# Changing a minibinder against a putative quinol monooxygenase

The target is a putative quinol monooxygenase from Sphingomonas.

Target sequence: MPVKIVAFLTPKPGREADLDTAVRAAVAGARTEPGNLRYDAWREKDGVRIVIDELYVDHDAVEAHRNAAHYIAFRGAAGDLLAGPPEVTVVEEIDVVA

Starting binder sequence: SEKYEFLKEFPPEALKEILEKIEEFAEVSENREEGLEAMLVMLKMMLDLAKKKGESPEKAAEEFLEELRKQIETLREKRRRRQ

Folding the sequences together gives this model.
């Protein structure tokens, strides 16, 4: 069963461009994962947060993402770039279109 | 500023392998320049993580090369399925 995740990343003041750069590398890595179906980065329109829209084929694919070297490297960099922990929400479909 | 100064921290043989693998990744990327940039950023992040853990640049290079090998293989597989 597919797993839908939405994550919010809040940069430290002055670190917005650095976070953008790190996120672009994370997106590139995530999209090479066999079990990843979507990994898109969006910018909050009236704020500074980055929104990550993720979709995986199953829970094993989510675990593979969390153990991937590119993700671990991103998490290592994130401590210096983020104002607080990422806000991660696993969500379920109510009504979605293709 | 020298955003690529960190490359000097790798032994010459490791750096040669790194740059060859990054070039290989760029060749299978939809956008060559974006692929190159993304992999250089990932390399920097892996090096910084290794330093925080007290690990050598050689260890970071090994992990980076293994990661790129996997990513390249996946991208080539995706291209074959589209053909």
């Amino acid at each position: 069963m597919p797993v839908k995740i939405v994550a919010f990343l809040t940069p430290k003041p002055g670190r917005e461009a650095d976070l953008d750069t790190a996120v672009r590398a994370a997106v590139a890595g995530a999209r090479t994962e066999p079990g990843n179906l979507r990994y898109d980065a969006w910018r909050e329109k009236d704020g500074v947060r980055i929104v990550i829209d993720e979709l995986y084929v199953d829970h094993d694919a989510v675990e593979a993402h969390r153990n991937a070297a590119h993700y671990i490297a991103f998490r290592g960099a994130a401590g210096d770039l983020l104002a607080g922990p990422p806000e991660v929400t696993v969500v379920e479909e109510i009504d979605v279109v293709a | 500023s020298e955003k690529y100064e960190f490359l000097k921290e790798f032994p010459p043989e490791a750096l040669k392998e790194i740059l060859e693998k990054i070039e290989e990744f760029a060749e299978v990327s939809e956008n060559r320049e974006e692929g190159l940039e993304a992999m250089l950023v990932m390399l920097k992040m892996m090096l910084d993580l290794a330093k925080k853990k007290g690990e050598s640049p050689e260890k970071a290079a090994e992990e980076f090369l293994e990661e790129l090998r996997k990513q390249i293989e996946t991208l080539r597989e995706k291209r074959r399925r589209r053909q």

All structures and binding outcomes here are computed predictions, not measurements.

1. What does E58K do to the interaction with the target? Nothing notable; the predicted interaction holds. Neither glutamate nor lysine at position 58, in the binder's fourth helix, makes steady contact with the target, which probably explains why reversing the charge matters so little. The starting design stays.

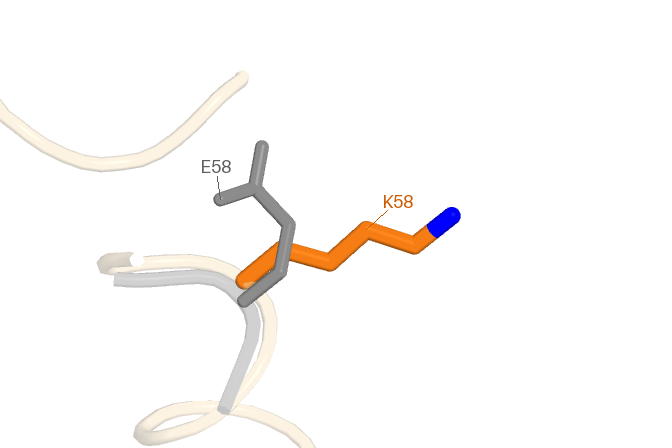
E58K, with no target residue near enough to draw; close-ups show the old side chain in gray, the new one in orange and target residues in blue. Here and below, any dashes link polar atoms that lie close in one sampled model; the text follows the consensus of the predictions, so the two can differ.

2. How is binding affected by M42G? Very negatively, the prediction says. Met42, in the binder's third helix, rests against the target's His70, and with glycine there the binder cannot be placed reliably. Removing the side chain probably leaves a gap at the interface and may also loosen the helix. Met42 stays.

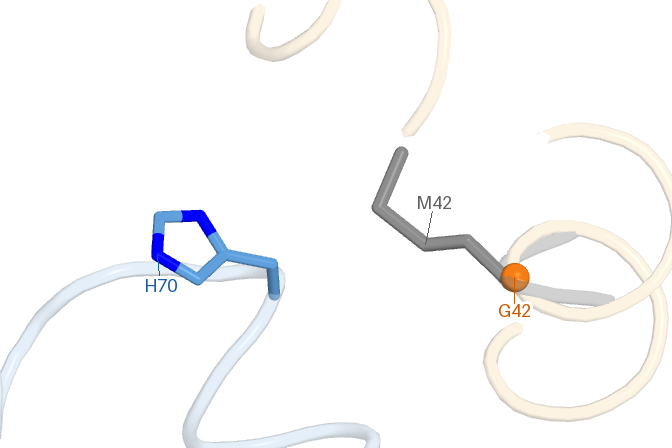
M42G beside the target's His70, with the variant laid onto the earlier design's pose.

3. Which binds more tightly, the Q71R variant or the best design so far? The best design so far, as modelled. Gln71, in the binder's fourth helix, lies against the target's Thr32, whereas the arginine variant has no dependable docking position. A longer, charged side chain may be hard to fit here, and it is not kept.

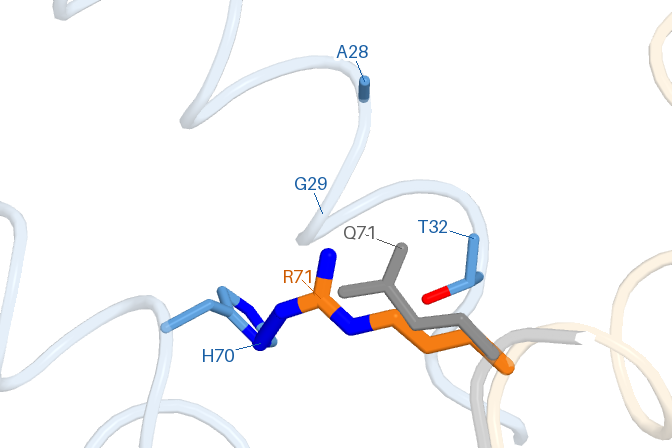
Q71R with the target's Ala28, Gly29, Thr32 and His70.

4. Is E66K likely to strengthen binding? No, it is predicted to be neutral. Position 66 of the binder's fourth helix has no lasting contact with the target before or after, so the new charge seems to have no partner. The starting design still stands.

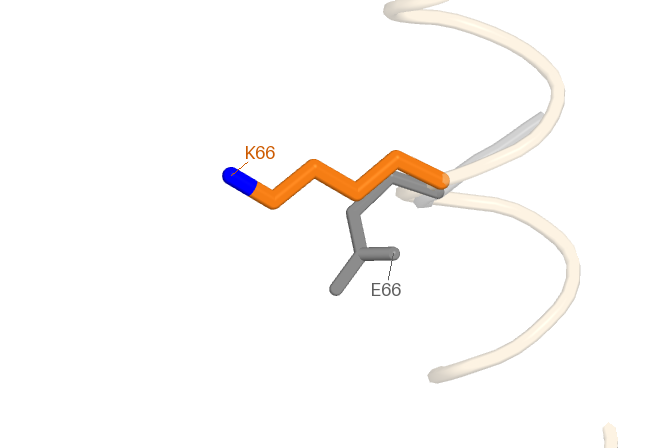
E66K, with no target residue close enough to show.

5. Is binding preserved in the L49R+Q71L variant? No, predicted binding is reduced. The binder's Leu49, in the third helix, meets the target's Ile72, and its Gln71 meets Thr32; after the changes, the arrangement of the complex is uncertain. Arginine might disturb a nonpolar contact, or branched leucine might crowd position 71, but this variant cannot separate the two. Both are dropped.

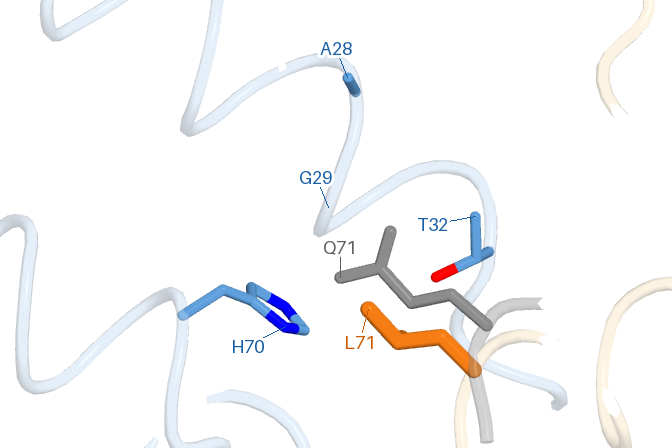
The Q71L change with the target's Ala28, Gly29, Thr32 and His70.

6. How does the E63I variant stack up against the best design so far? Ahead of it in predicted binding. Glu63, in the binder's fourth helix, has no steady target contact, while isoleucine just grazes the target's Ala69. A nonpolar group may suit that methyl side chain better than a charge does, though so light a touch is a thin explanation. E63I is carried forward.

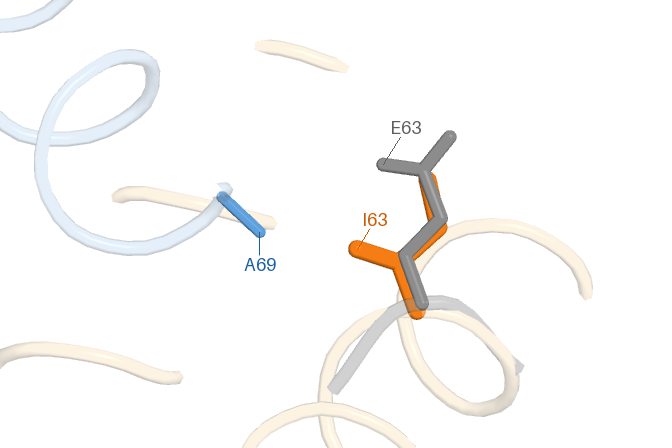
E63I beside the target's Ala69.

7. What does A38D+K53E do to the interaction? It is predicted to tighten it greatly. In the binder's third helix, Ala38 only brushes the target's Ala25 and Ala28, while Asp38 settles against them. Position 53, in the same helix, makes no steady contact either way. The binder's Met46 also gains packing on the target's His70, and its Gln71 a hydrogen bond to that histidine. The binder may be sitting more snugly, but neither change can be credited alone. Both are kept.

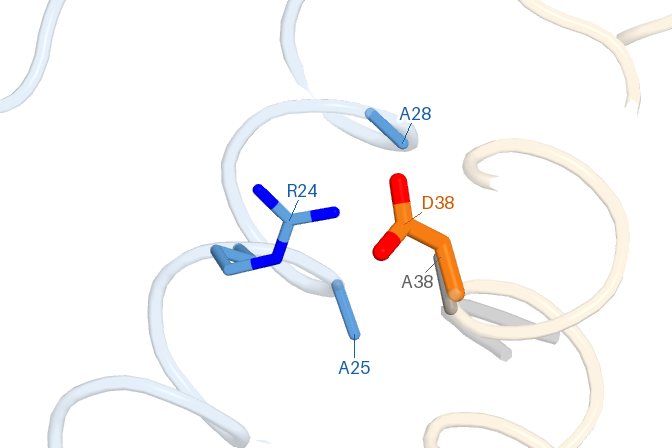
The A38D change with the target's Arg24, Ala25 and Ala28.

8. How is binding affected by Q71G? Positively, according to the prediction. The binder's Gln71 packs against the target's Thr32 and hydrogen-bonds to His70; glycine loses that bond and scarcely reaches Thr32. Elsewhere, the binder's Phe25, Asp38 and Leu49 gain contacts with the target's Thr32, Arg24 and Ala73, respectively, while its Met42 leaves the target's Ala25. Removing bulk plausibly lets the surfaces settle together, which fits the poorer results of the variants with arginine or leucine here. Q71G joins the best design so far.

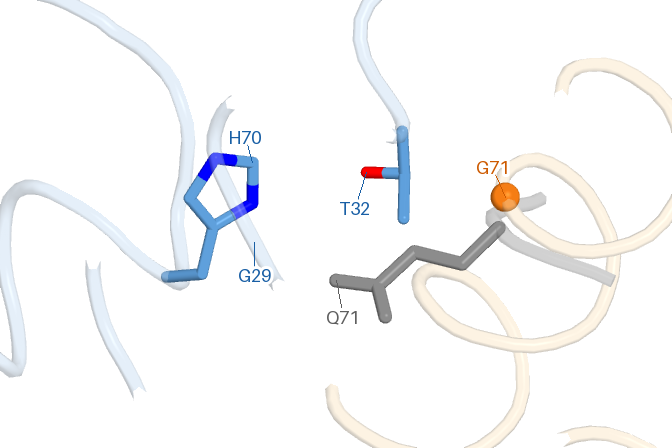
Q71G with the target's Gly29, Thr32 and His70.

9. Which binds more tightly, the M42L variant or the best design so far? Neither; their predictions look equivalent. Leucine leans on the target's His70 as methionine does. Set beside the glycine result, this suggests that binder position 42 needs nonpolar bulk more than methionine in particular. With no gain, Met42 remains.

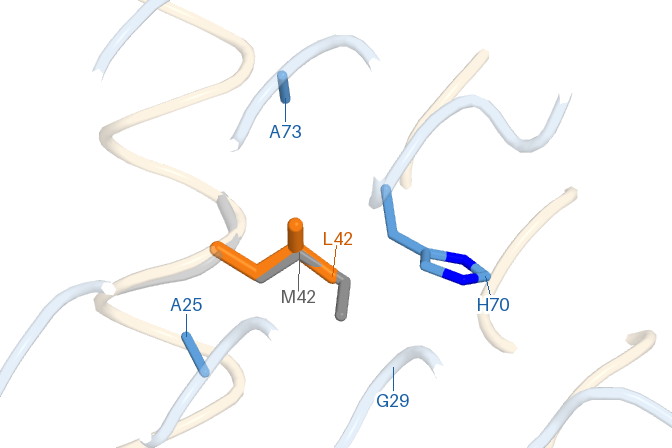
M42L with the target's Ala25, Gly29, His70 and Ala73.

10. Is E34D+L75E likely to strengthen binding? No, it is expected to weaken it. In the binder's third helix, position 34 loses its faint contact with the target's Arg24, and in the fourth, Glu75 gives up the packing of Leu75 against the target's Thr32. The binder's Asp38 also leaves the target's Ala25 and Ala28, and new contacts, including binder Met39 with target Ala28, apparently do not compensate. Charging a nonpolar contact at 75 is a plausible cause, though it is not isolated. Neither change is kept.

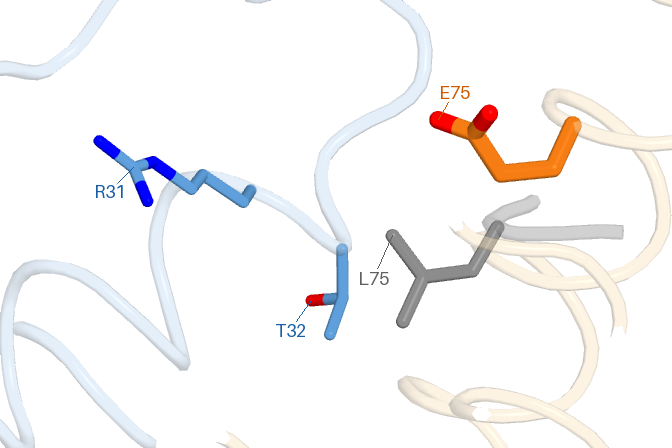
The L75E change with the target's Arg31 and Thr32.

11. Is binding preserved in the R32Y variant? Yes, it is essentially preserved in the model. Binder position 32, in the third helix, holds no steady contact as arginine or tyrosine, so the ring seems to find nothing to pack against. The change is set aside.

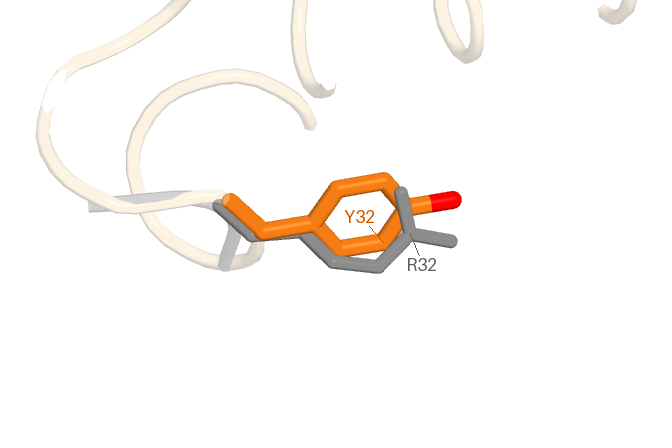
R32Y, with no target residue within drawing range.

12. How does the E34D+V41A variant stack up against the best design so far? Roughly level in predicted binding. At position 41 of the binder's third helix, valine packs against the target's Thr21 and Ala25, which alanine hardly reaches. The binder's Asp34 now forms a salt bridge with the target's Arg24, as does its Asp38, which leaves Ala25. Charge pairing may offset the lost packing, or both effects may be small. That E34D is tolerated here points toward L75E as the trouble in variant 10. Neither change is adopted.

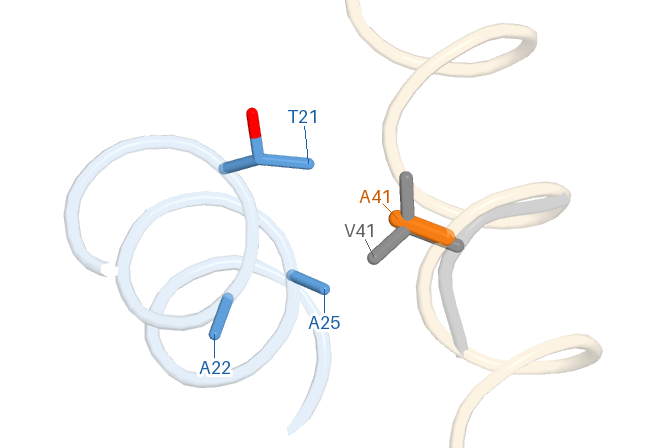
The V41A change with the target's Thr21, Ala22 and Ala25.

13. What does M46I+L49A do to the interaction? Little; it is predicted to hold. In the binder's third helix, Ile46 trades methionine's contacts with the target's Ala69 and His70 for one with Ala73. Ala49 keeps leucine's contact with Ala73 but loses Ile72. This patch seems to accept more than one nonpolar arrangement. Met46 and Leu49 stay.

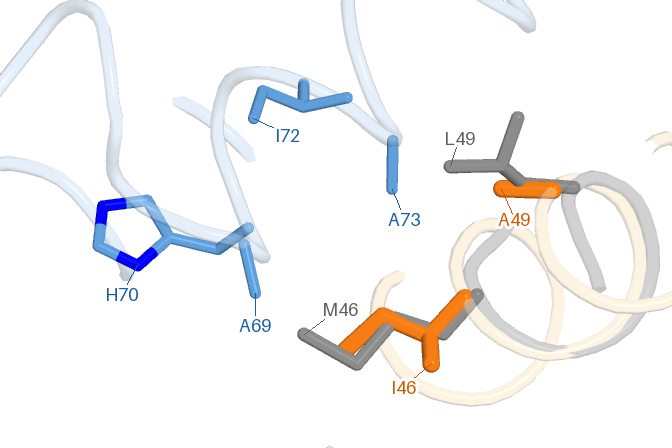
M46I+L49A with the target's Ala69, His70, Ile72 and Ala73.

14. How is binding affected by L49R? It isn't, really, in the prediction. Arginine lies against the target's Ile72 and Ala73 as leucine does, perhaps using the hydrocarbon part of its side chain. This makes Q71L the likelier cause of the loss in variant 5, although the binder has changed since then. Leu49 is retained.

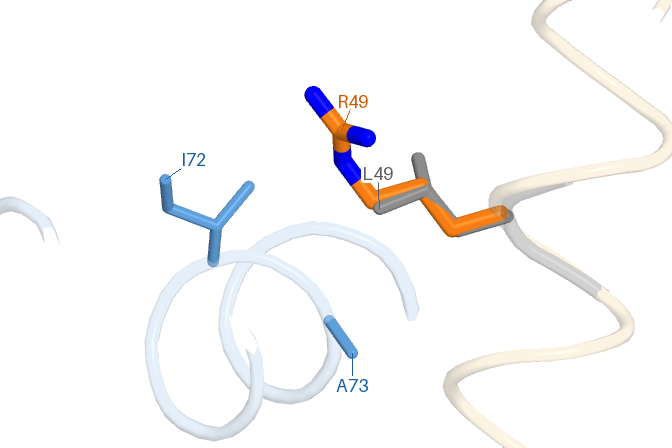
L49R with the target's Ile72 and Ala73.

15. Which binds more tightly, the E67Y+L75M variant or the best design so far? Neither; they are modelled as about equal. In the binder's fourth helix, Glu67 touches the target's Ala69 and hydrogen-bonds to His70, whereas Tyr67 packs against Gly29 and His70. Met75 keeps leucine's contact with the target's Thr32. The binder's Met42 regains the target's Ala25, while its Phe25 loses Thr32. Ring packing may stand in for the hydrogen bond, and methionine keeps position 75 nonpolar. The pair is not carried forward.

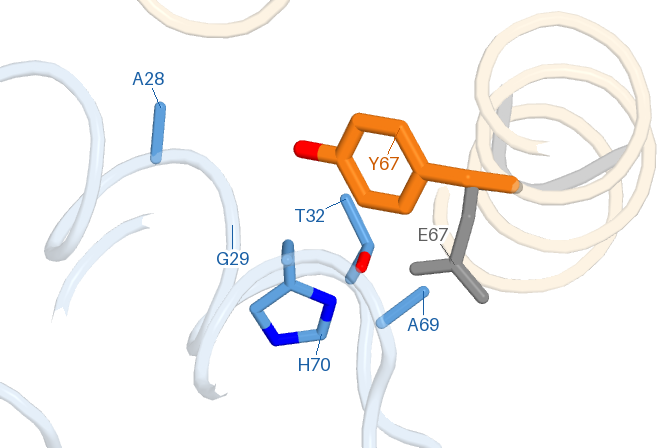
The E67Y change with the target's Ala28, Gly29, Thr32, Ala69 and His70.

16. Is D38A likely to strengthen binding? No, the predicted effect is neutral. The binder's Asp38 sits against the target's Arg24, Ala25 and Ala28, which alanine only skims. Aspartate therefore appears dispensable at this stage. The gain in variant 7 may owe something to K53E, or Q71G may have made Asp38 redundant; the contacts do not settle it. Asp38 stays.

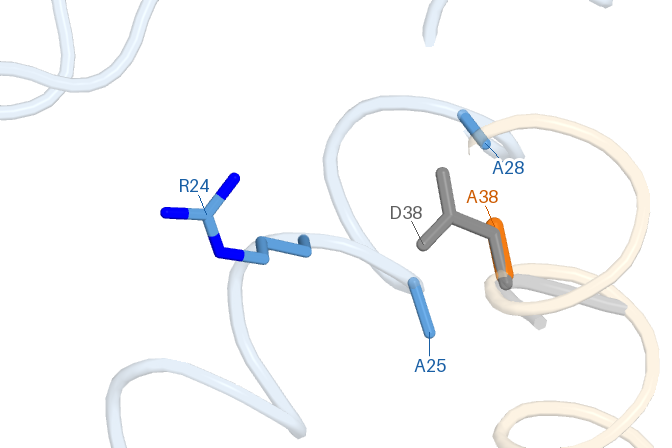
D38A with the target's Arg24, Ala25 and Ala28.

The best design overall is variant 8, carrying A38D+K53E+E63I+Q71G. It is predicted to bind far better than the starting design, with a confidently modelled interface.

Final binder sequence: SEKYEFLKEFPPEALKEILEKIEEFAEVSENREEGLEDMLVMLKMMLDLAKKEGESPEKAAEIFLEELRKGIETLREKRRRRQ

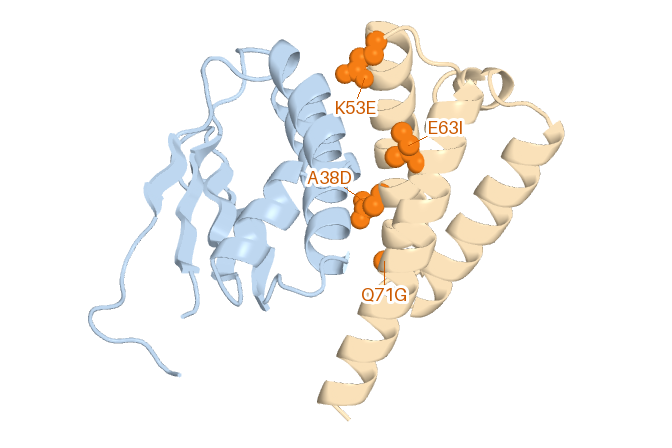
The final complex, with the target in pale blue, the binder in pale orange and side chains that differ from the start as orange spheres.

Against this target, the predictions favor close, largely nonpolar packing on two alanine-rich helices. From the binder's third helix, Val41, Met42, Met45, Met46 and Leu49 cover the target's Thr21, Ala22, Ala25 and much of the stretch from Ala69 to Ala77. Position 42 does best with methionine or leucine against the target's His70, while 41, 46 and 49 appear more forgiving. Around the target's Thr32, the predictions favor glycine at binder position 71 and leucine or methionine at 75, with the binder's Phe25 packing nearby.

Polar contacts complete the interface. The binder's Glu67 hydrogen-bonds to the target's His70, though a variant with tyrosine there fares as well. Its Thr74 and Lys78 bond to the target's backbone at Arg31, Thr32, Glu33 and Asn36; like Met45, they are never varied, so their importance is inferred from contacts alone. Isoleucine is favored over glutamate at binder position 63, and Asp38 with Glu53 helps as a pair, though Asp38 later proves replaceable.

The predictions argue against glycine at binder position 42, bulky side chains at 71 and, less certainly, a negative charge at 75. The changes tried at binder positions 32, 58 and 66, which make no steady target contact, bring no predicted benefit.